# Fitting a minibinder to the strands of CheW

How can a small helical protein grip a surface where greasy side chains, charged groups and polar backbone lie side by side? That was the problem posed by a site, made largely of strands, on the chemotaxis protein CheW. Burying nonpolar surface is generally favorable, but polar groups that lose their water need new partners.

Target sequence: MSNTEATTSDIIVTFRIGRQYYALPLDAVSQVVRLPDLTDIAGATATLAGMLNLRGTFLPVIDGHALMGVTSGYALDSSILVIALDGAPALGLLADEVDAVEQIPATGISELINSAPFVSGIMRDSERSVILLDPRILHMSIADSR

Starting binder sequence: SRRERERELRMFKKVRDITKKYAKKGYDVDGIYDAAKRELGEDAVEDFAEDLMNDPEFDINEEIGAEDDLSDKDKALLKQLLILMQAKKRRRR

Predicted starting complex, target first:
């Protein structure tokens, strides 16, 4: 039995969209890039910010503000978290700030009632709440809306 | 550019070596980050983080995966460190 997987799978990258903090598993984040010039997509969904050219492969980038219902704009130092599935980059998520790399506490993640399908739970500490996102379900939401 | 990428890869290897050295001593990622700033200089670490964020050619998983001499735990620590460096760079004024 591989007992060490729990330690590596418990690590998350936290980031902020608007006033709320979110997290993705560290294993799902292959890169963090500055908000570059994105290629516009005519007819894209309301939540798609554009396409990121990554070594000649164009990845869809989700607009985190649109996804979460935030109406403010982005600062110049905003970032895209490049999300990898099955070892390959699949999409980007535009966020206001990448915050930290943390370990999920042993008490784990609580269910968040009436949340979007791509929300896998919430963890709280004395300072803030962090909403954990499921990167695979998030990716599927792009494919369904195409 | 090619020269910018070569400088970036040299810094990556220094950060990799620091990670391996201090992981062996039992440091966690925050401690290794402090060690990297101490050994390489705070400005050099910040410049490296900015270079990574501006380089779409640098895939963290690919570069770390190519490190045959690193254990899986050291690879995980190195990935944590590289992402943390990019996060910490935003807090500089």
């Amino acid at each position: 039995m591989s007992n060490t997987e729990a330690t590596t799978s418990d690590i998350i990258v936290t980031f902020r969209i608007g006033r709320q903090y979110y997290a993705l598993p560290l294993d799902a984040v292959s890169q963090v890039v500055r908000l570059p010039d994105l290629t516009d997509i005519a007819g894209a969904t309301a939540t798609l910010a554009g396409m990121l050219n990554l070594r000649g492969t164009f990845l869809p980038v989700i607009d985190g503000h649109a996804l979460m219902g935030v109406t403010s704009g982005y600062a110049l130092d905003s970032s895209i978290l490049v999300i990898a599935l099955d070892g390959a980059p699949a999409l980007g998520l535009l966020a206001d700030e990448v915050d930290a790399v943390e370990q999920i506490p042993a008490t784990g993640i609580s269910e968040l009632i009436n949340s979007a399908p791509f929300v896998s739970g919430i963890m709280r500490d004395s300072e803030r709440s962090v909403i954990l996102l499921d990167p695979r379900i998030l990716h599927m939401s792009i494919a369904d809306s195409r | 550019s090619r020269r910018e990428r070569e400088r970036e890869l040299r810094m990556f290897k220094k950060v990799r070596d620091i990670t391996k050295k201090y992981a062996k001593k039992g440091y966690d990622v925050d401690g290794i980050y402090d060690a990297a700033k101490r050994e390489l200089g705070e400005d050099a670490v910040e410049d490296f983080a900015e270079d990574l964020m501006n380089d779409p050619e640098f895939d963290i998983n690919e570069e770390i995966g190519a490190e045959d001499d690193l254990s899986d735990k050291d690879k995980a620590l190195l990935k944590q460190l590289l992402i943390l460096m990019q996060a910490k760079k935003r807090r500089r004024r």

Nothing was measured at the bench; all structures and outcomes were computed predictions. Each variant was made from the baseline, the best design so far, and compared with it. Residues belong to the binder unless assigned to CheW or the target.

## 1. I60F/A87F

Ile60 grazed target Ser30 and Gln31, while Ala87 rested against target Val98 and Asp99. With phenylalanine at both positions, the variant ranked about the same and was set aside.

Phe60 lay against Ser30 and Gln31 of CheW, forming a backbone hydrogen bond with the serine. Phe87 kept only target Val98. The effects may have been small or may have cancelled.

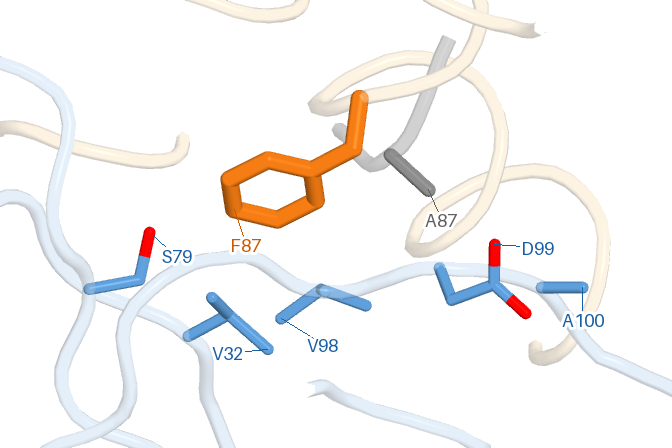
A87F near target Val98, Asp99 and Ala100, with the old side chain gray, the new one orange and target residues blue. The close-ups each come from a single predicted structure, whose polar contacts are dashed; only those that persist from model to model count as bonds in the text.

## 2. M53Q/F58N/R90S

Met53 touched target Val33 and Arg34, pairing backbones with the latter. The Phe58 backbone hydrogen-bonded to target Gln31, and Arg90 to target Asp77 and Ser79. The ranking hardly moved, so the baseline stayed.

Those bonds disappeared, although Gln53 still touched target Val33. New contacts of Ile83 and Gln86 with target Leu26 and Val32, respectively, perhaps compensated.

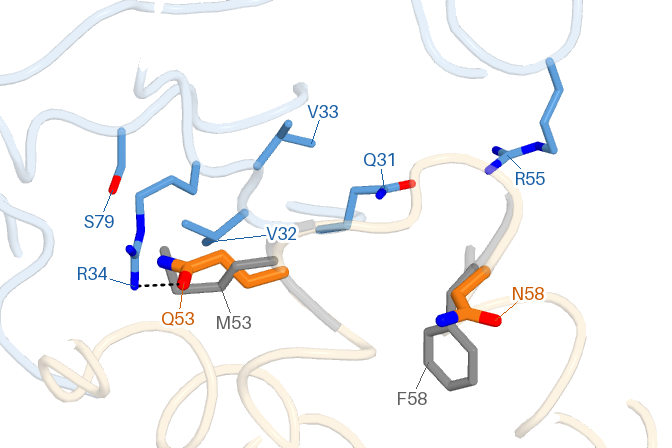
M53Q and F58N near target Gln31, Val33, Arg34 and Arg55.

## 3. A87E

Ala87 sat against target Val98 and Asp99. Glutamate there ranked far worse.

No reliable bound arrangement emerged. A plausible cause was repulsion between the new carboxylate and target Asp99.

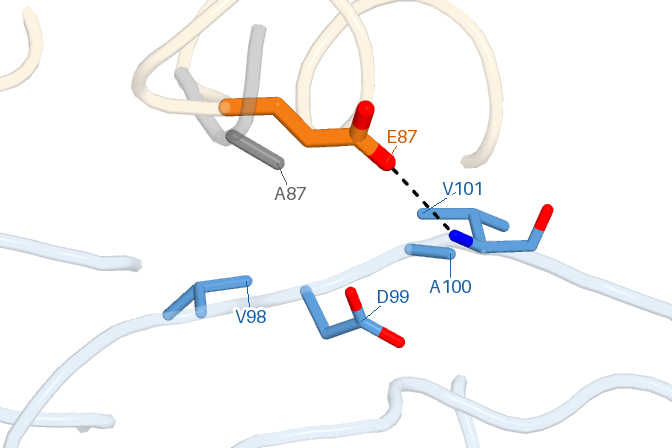
A87E beside target Val98, Asp99, Ala100 and Val101.

## 4. F58Y/A76I/A87L

Phe58 bonded through its backbone to target Gln31, Ala76 brushed target Thr8 and Leu26, and Ala87 met target Val98 and Asp99. This combination ranked worse.

Ile76 reached target Ala6 and Thr8, and Leu87 touched target Val98 and Ala100, but Tyr58 lost the hydrogen bond. Larger side chains were no guarantee of progress, though no single edit could be blamed.

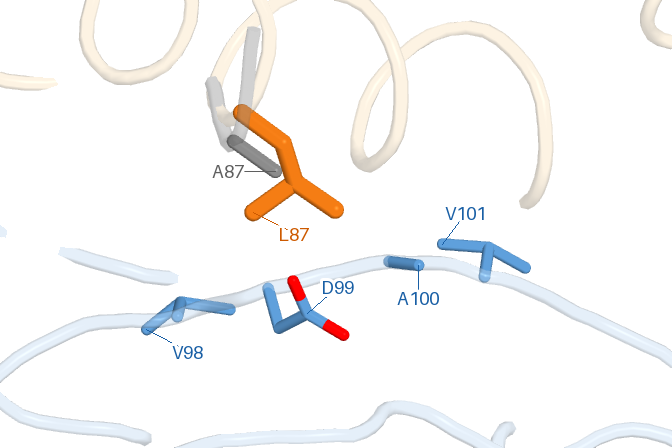
A87L with target Val98, Asp99 and Ala100.

## 5. M53W/Q80V/I83M

Met53 lay on target Val33 and Arg34. Gln80 covered target Ile11, Leu26 and Val101, and Ile83 met target Val13 and Val101. Together, the replacements ranked far worse.

The binder could not be placed with confidence. Reshaping three packed side chains may have spoiled the fit.

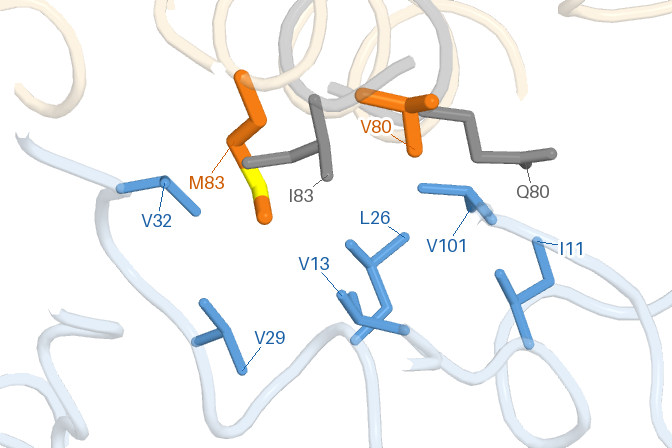
I83M and Q80V among target Ile11, Val13, Leu26 and Val101.

## 6. E62Y/Q80N/R90Q

Glu62 skimmed target Arg55, Gln80 covered target Ile11, Leu26 and Val101, and Arg90 bonded to target Asp77 and Ser79. The variant ranked roughly level with the baseline and was not kept.

In a shifted pose, Tyr62 and Gln90 had no lasting partners, and Asn80 retained only target Leu26. A new hydrogen bond from Asn54 to target Arg34 may have offset some losses.

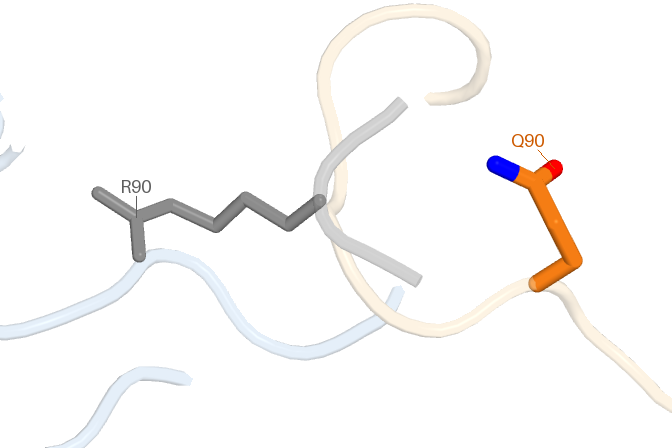
R90Q, with the old binder laid onto the new pose and no target residue near enough to draw.

## 7. E67H

Glu67 sat in a loop without any stable contact with CheW. Changing it to histidine ranked far better, and this variant became the baseline.

His67 made no stable contact either, so its own contacts did not explain the gain. The pose shifted: Asn61 gained hydrogen bonds to target Ser30, and Ile83 reached target Leu26, which Lys79 released. Removing a negative charge or altering the loop's shape may have acted indirectly.

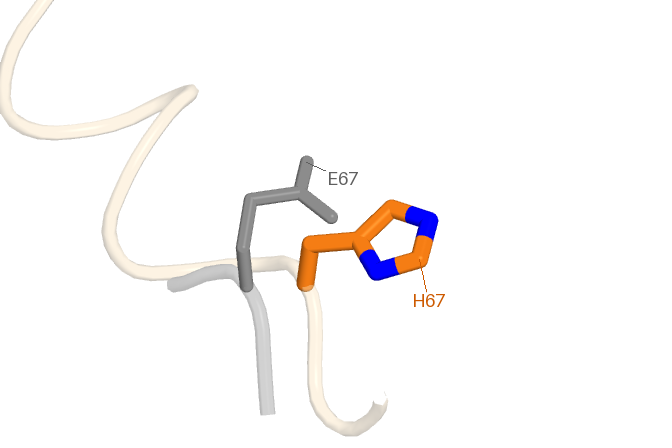
E67H, with no target residue close enough to show.

## 8. I83V

Ile83, on helix 5, now touched target Val13, Leu26, Gln31 and Val101. Shortened by one carbon, it gave a variant that ranked far worse.

Val83 kept the hydrophobic partners but lost target Gln31, and the binder moved, breaking the bonds from Asn61 to target Ser30. Isoleucine's extra reach probably helped seat the helix.

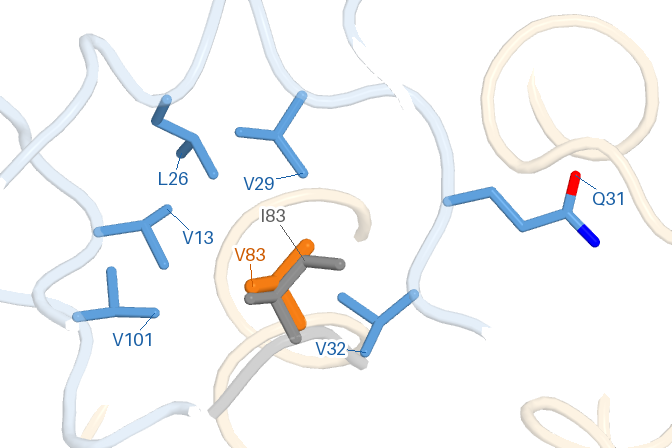
I83V among target Val13, Leu26, Gln31 and Val101.

## 9. D59Y/N61H

Asp59 formed a salt bridge with target Arg55, and Asn61 hydrogen-bonded to target Ser30. The double edit ranked far worse.

Neither new ring held a steady contact. In the altered pose, Asp55 and Glu62 paired with target Arg55, but Met53 lost its backbone bond to target Arg34. Substitute salt bridges apparently could not make up for the disruption.

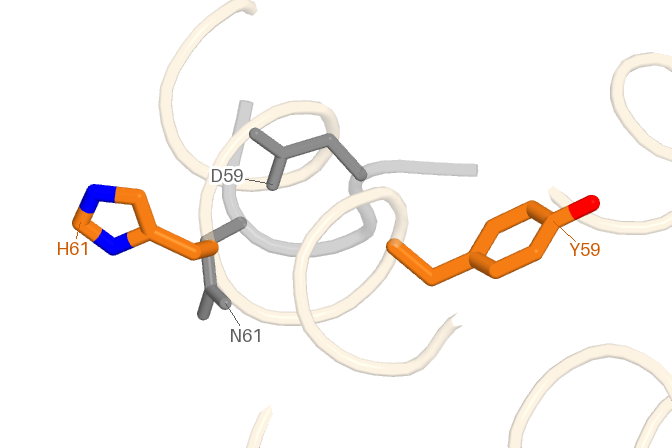
N61H and D59Y, with the old binder overlaid on the new pose and no target residue within drawing range.

## 10. E50L

Glu50, on helix 3, made a salt bridge with target Arg34. Leucine in its place ranked far worse.

Leu50 found no regular partner, the pose changed, and Asn61 let go of target Ser30. Because this edit stood alone, it suggested that the charge pair was an important anchor.

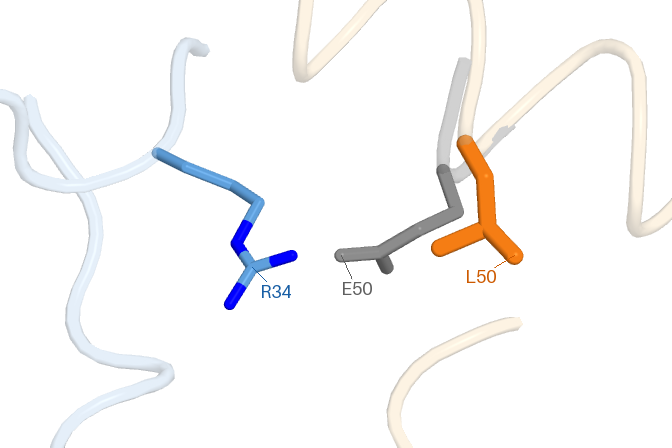
E50L and target Arg34.

## 11. N54D/E57D/I60F

Asn54 only just reached target Arg34, Glu57 leaned on target Arg55, and Ile60 touched target Gln31. The result ranked better, and all three edits were carried forward.

Asp54 added a salt bridge to target Arg34, while Asp57 stayed against target Arg55. Phe60 covered target Ser30 and Gln31 and paired backbones with the serine, which Asn61 released as the pose shifted. Both charge pairing and backbone bonding plausibly helped, but their contributions were not separated.

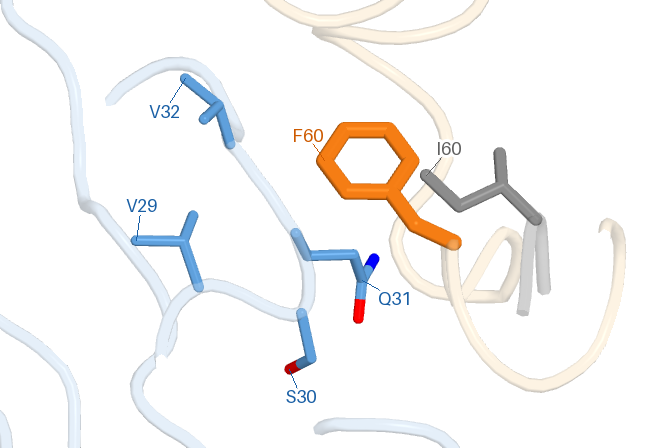
I60F alongside target Val29, Ser30, Gln31 and Val32.

## 12. Q80M/K89R

Gln80 lay over target Ile11, Leu26 and Val101, and Lys89 sat near the like charge of target Arg34. This pair of edits ranked better and joined the baseline.

Met80 met the same hydrophobic residues without a polar amide, probably making burial cheaper. Arg89 remained near target Arg34 but gained a salt bridge with target Asp77. Either change could have supplied the benefit.

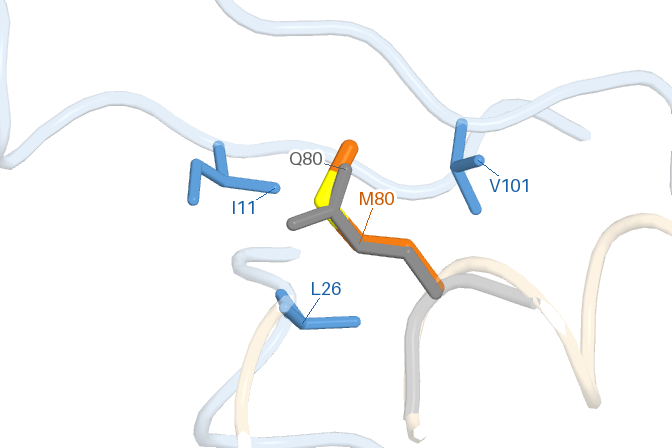
Q80M against target Ile11, Leu26 and Val101.

## 13. K79E

Lys79 touched target Leu26 and hydrogen-bonded to the target backbone at Leu26 and Val29. With the charge reversed, the design ranked far worse.

Glu79 kept the packing but lost the bonds. Lysine can donate hydrogen bonds to backbone carbonyls and a carboxylate cannot, which likely explained the drop.

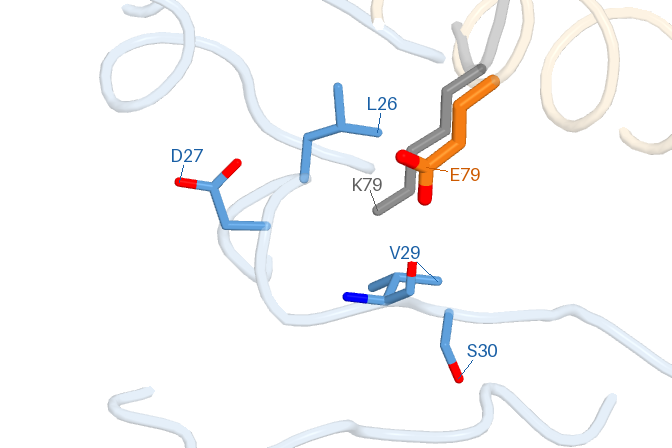
K79E near target Leu26, Asp27, Val29 and Ser30.

## 14. M53W/D59S

Met53 spanned target Val32, Val33 and Arg34, while Asp59 made only glancing contacts, including with target Arg55. The variant ranked worse.

Ser59 remained peripheral. Trp53 preserved methionine's contacts and added target Asp77 and Ser79, yet the salt bridge from Glu50 to target Arg34 vanished. The bulky ring may have disturbed that pair, although it was never tested alone.

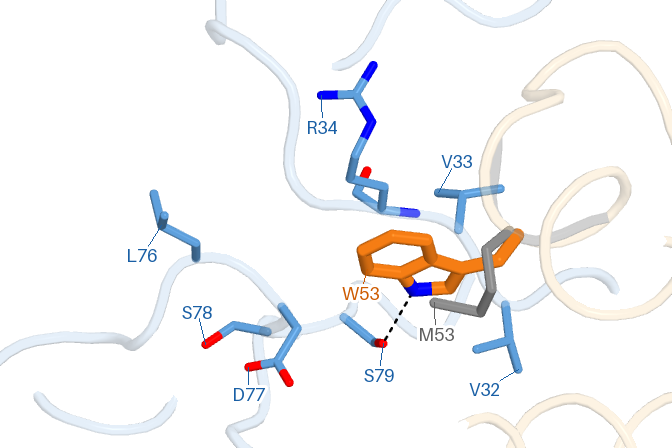
M53W with target Val32, Val33, Arg34, Asp77 and Ser79.

## 15. V29I

The binder's Val29, on helix 2, made marginal contact with target Val101. Isoleucine left the ranking essentially unchanged and was not adopted.

The contact stayed marginal, suggesting that an extra carbon here buried little.

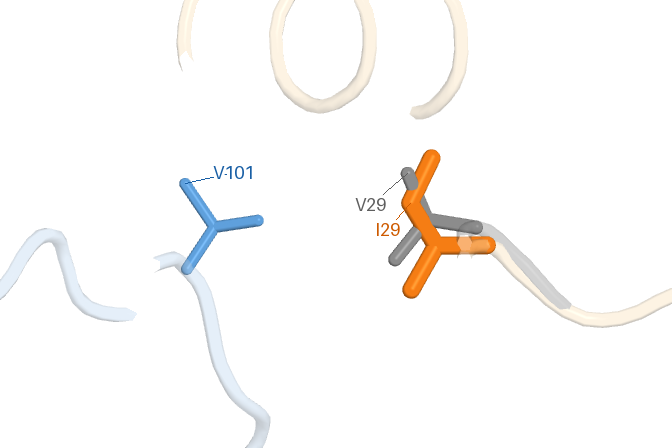
V29I near target Val101.

## 16. L52K

Leu52 lightly touched target Val32 and Val33. The lysine variant ranked far worse.

Lys52 merely grazed target Arg55, and such faint contacts did not account for the loss. Repulsion from that arginine or poorer packing within the binder may have contributed.

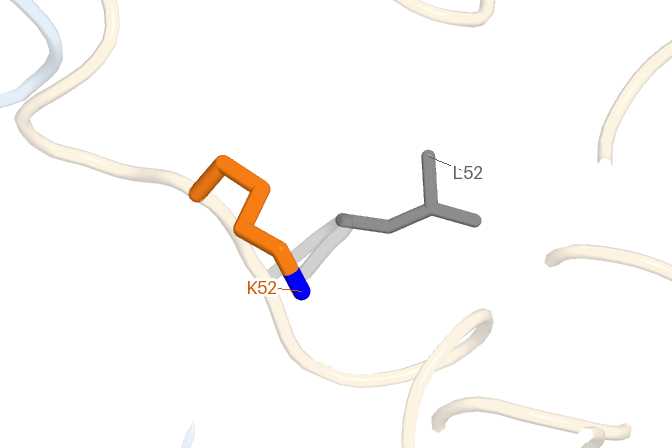
L52K, with the old binder superposed on the new pose and no target residue close enough to draw.

## 17. A87E

In the current baseline, Ala87 still rested on target Val98 and Asp99. Glutamate again ranked far worse.

This time a pose was available: Glu87 pressed against target Asp99 and lost target Val98, supporting the idea of acid-to-acid repulsion. Nearby, Arg91 lost its salt bridge to target Asp77, which Arg90 contacted instead.

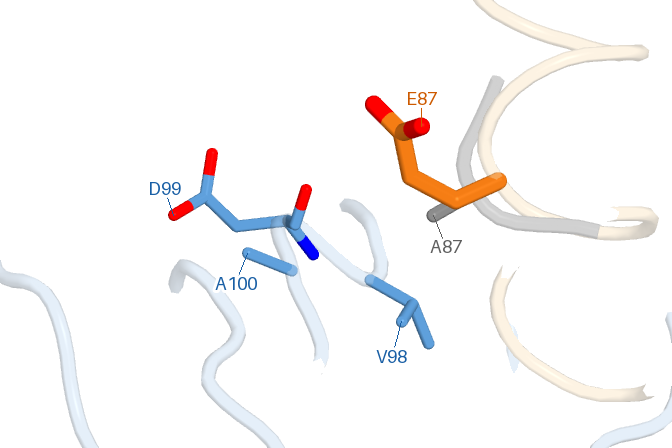
A87E next to target Val98, Asp99 and Ala100.

## The final design and what CheW asked of it

The best design was variant 12, carrying N54D/E57D/I60F/E67H/Q80M/K89R. It ranked far better than the start, and its interface was predicted with confidence.

Final binder sequence: SRRERERELRMFKKVRDITKKYAKKGYDVDGIYDAAKRELGEDAVEDFAEDLMDDPDFDFNEEIGAHDDLSDKDKALLKMLLILMQAKRRRRR

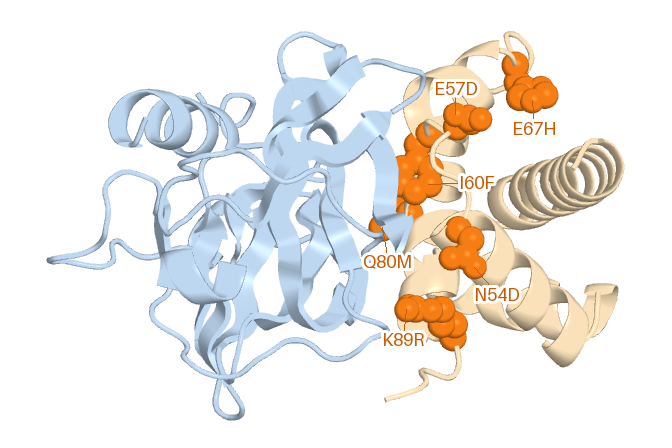
The final complex, with CheW pale blue, the binder pale orange and side chains that differ from the start as orange spheres.

The predictions favored nonpolar side chains on helix 5 over target Ile11, Val13, Leu26 and Val101: isoleucine at binder position 83 and, less certainly, methionine at 80. Beside them, they favored a donor, Lys79, for the target backbone.

They also favored matching charges locally. Glu50 and Asp54 faced target Arg34, Asp57 and Glu62 faced target Arg55, and Arg89 and Arg91 met target Asp77. Of these, only Glu50 was tested alone. Met53 and Phe60 combined packing with backbone pairing along target Ser30 to Arg34. Away from the contacts, histidine was strongly preferred to glutamate at binder position 67, for unclear reasons.

The predictions argued against acids at binder positions 79 and 87, lysine at 52, shortening Ile83 to valine, and giving up the Glu50 salt bridge, even in exchange for extra contacts.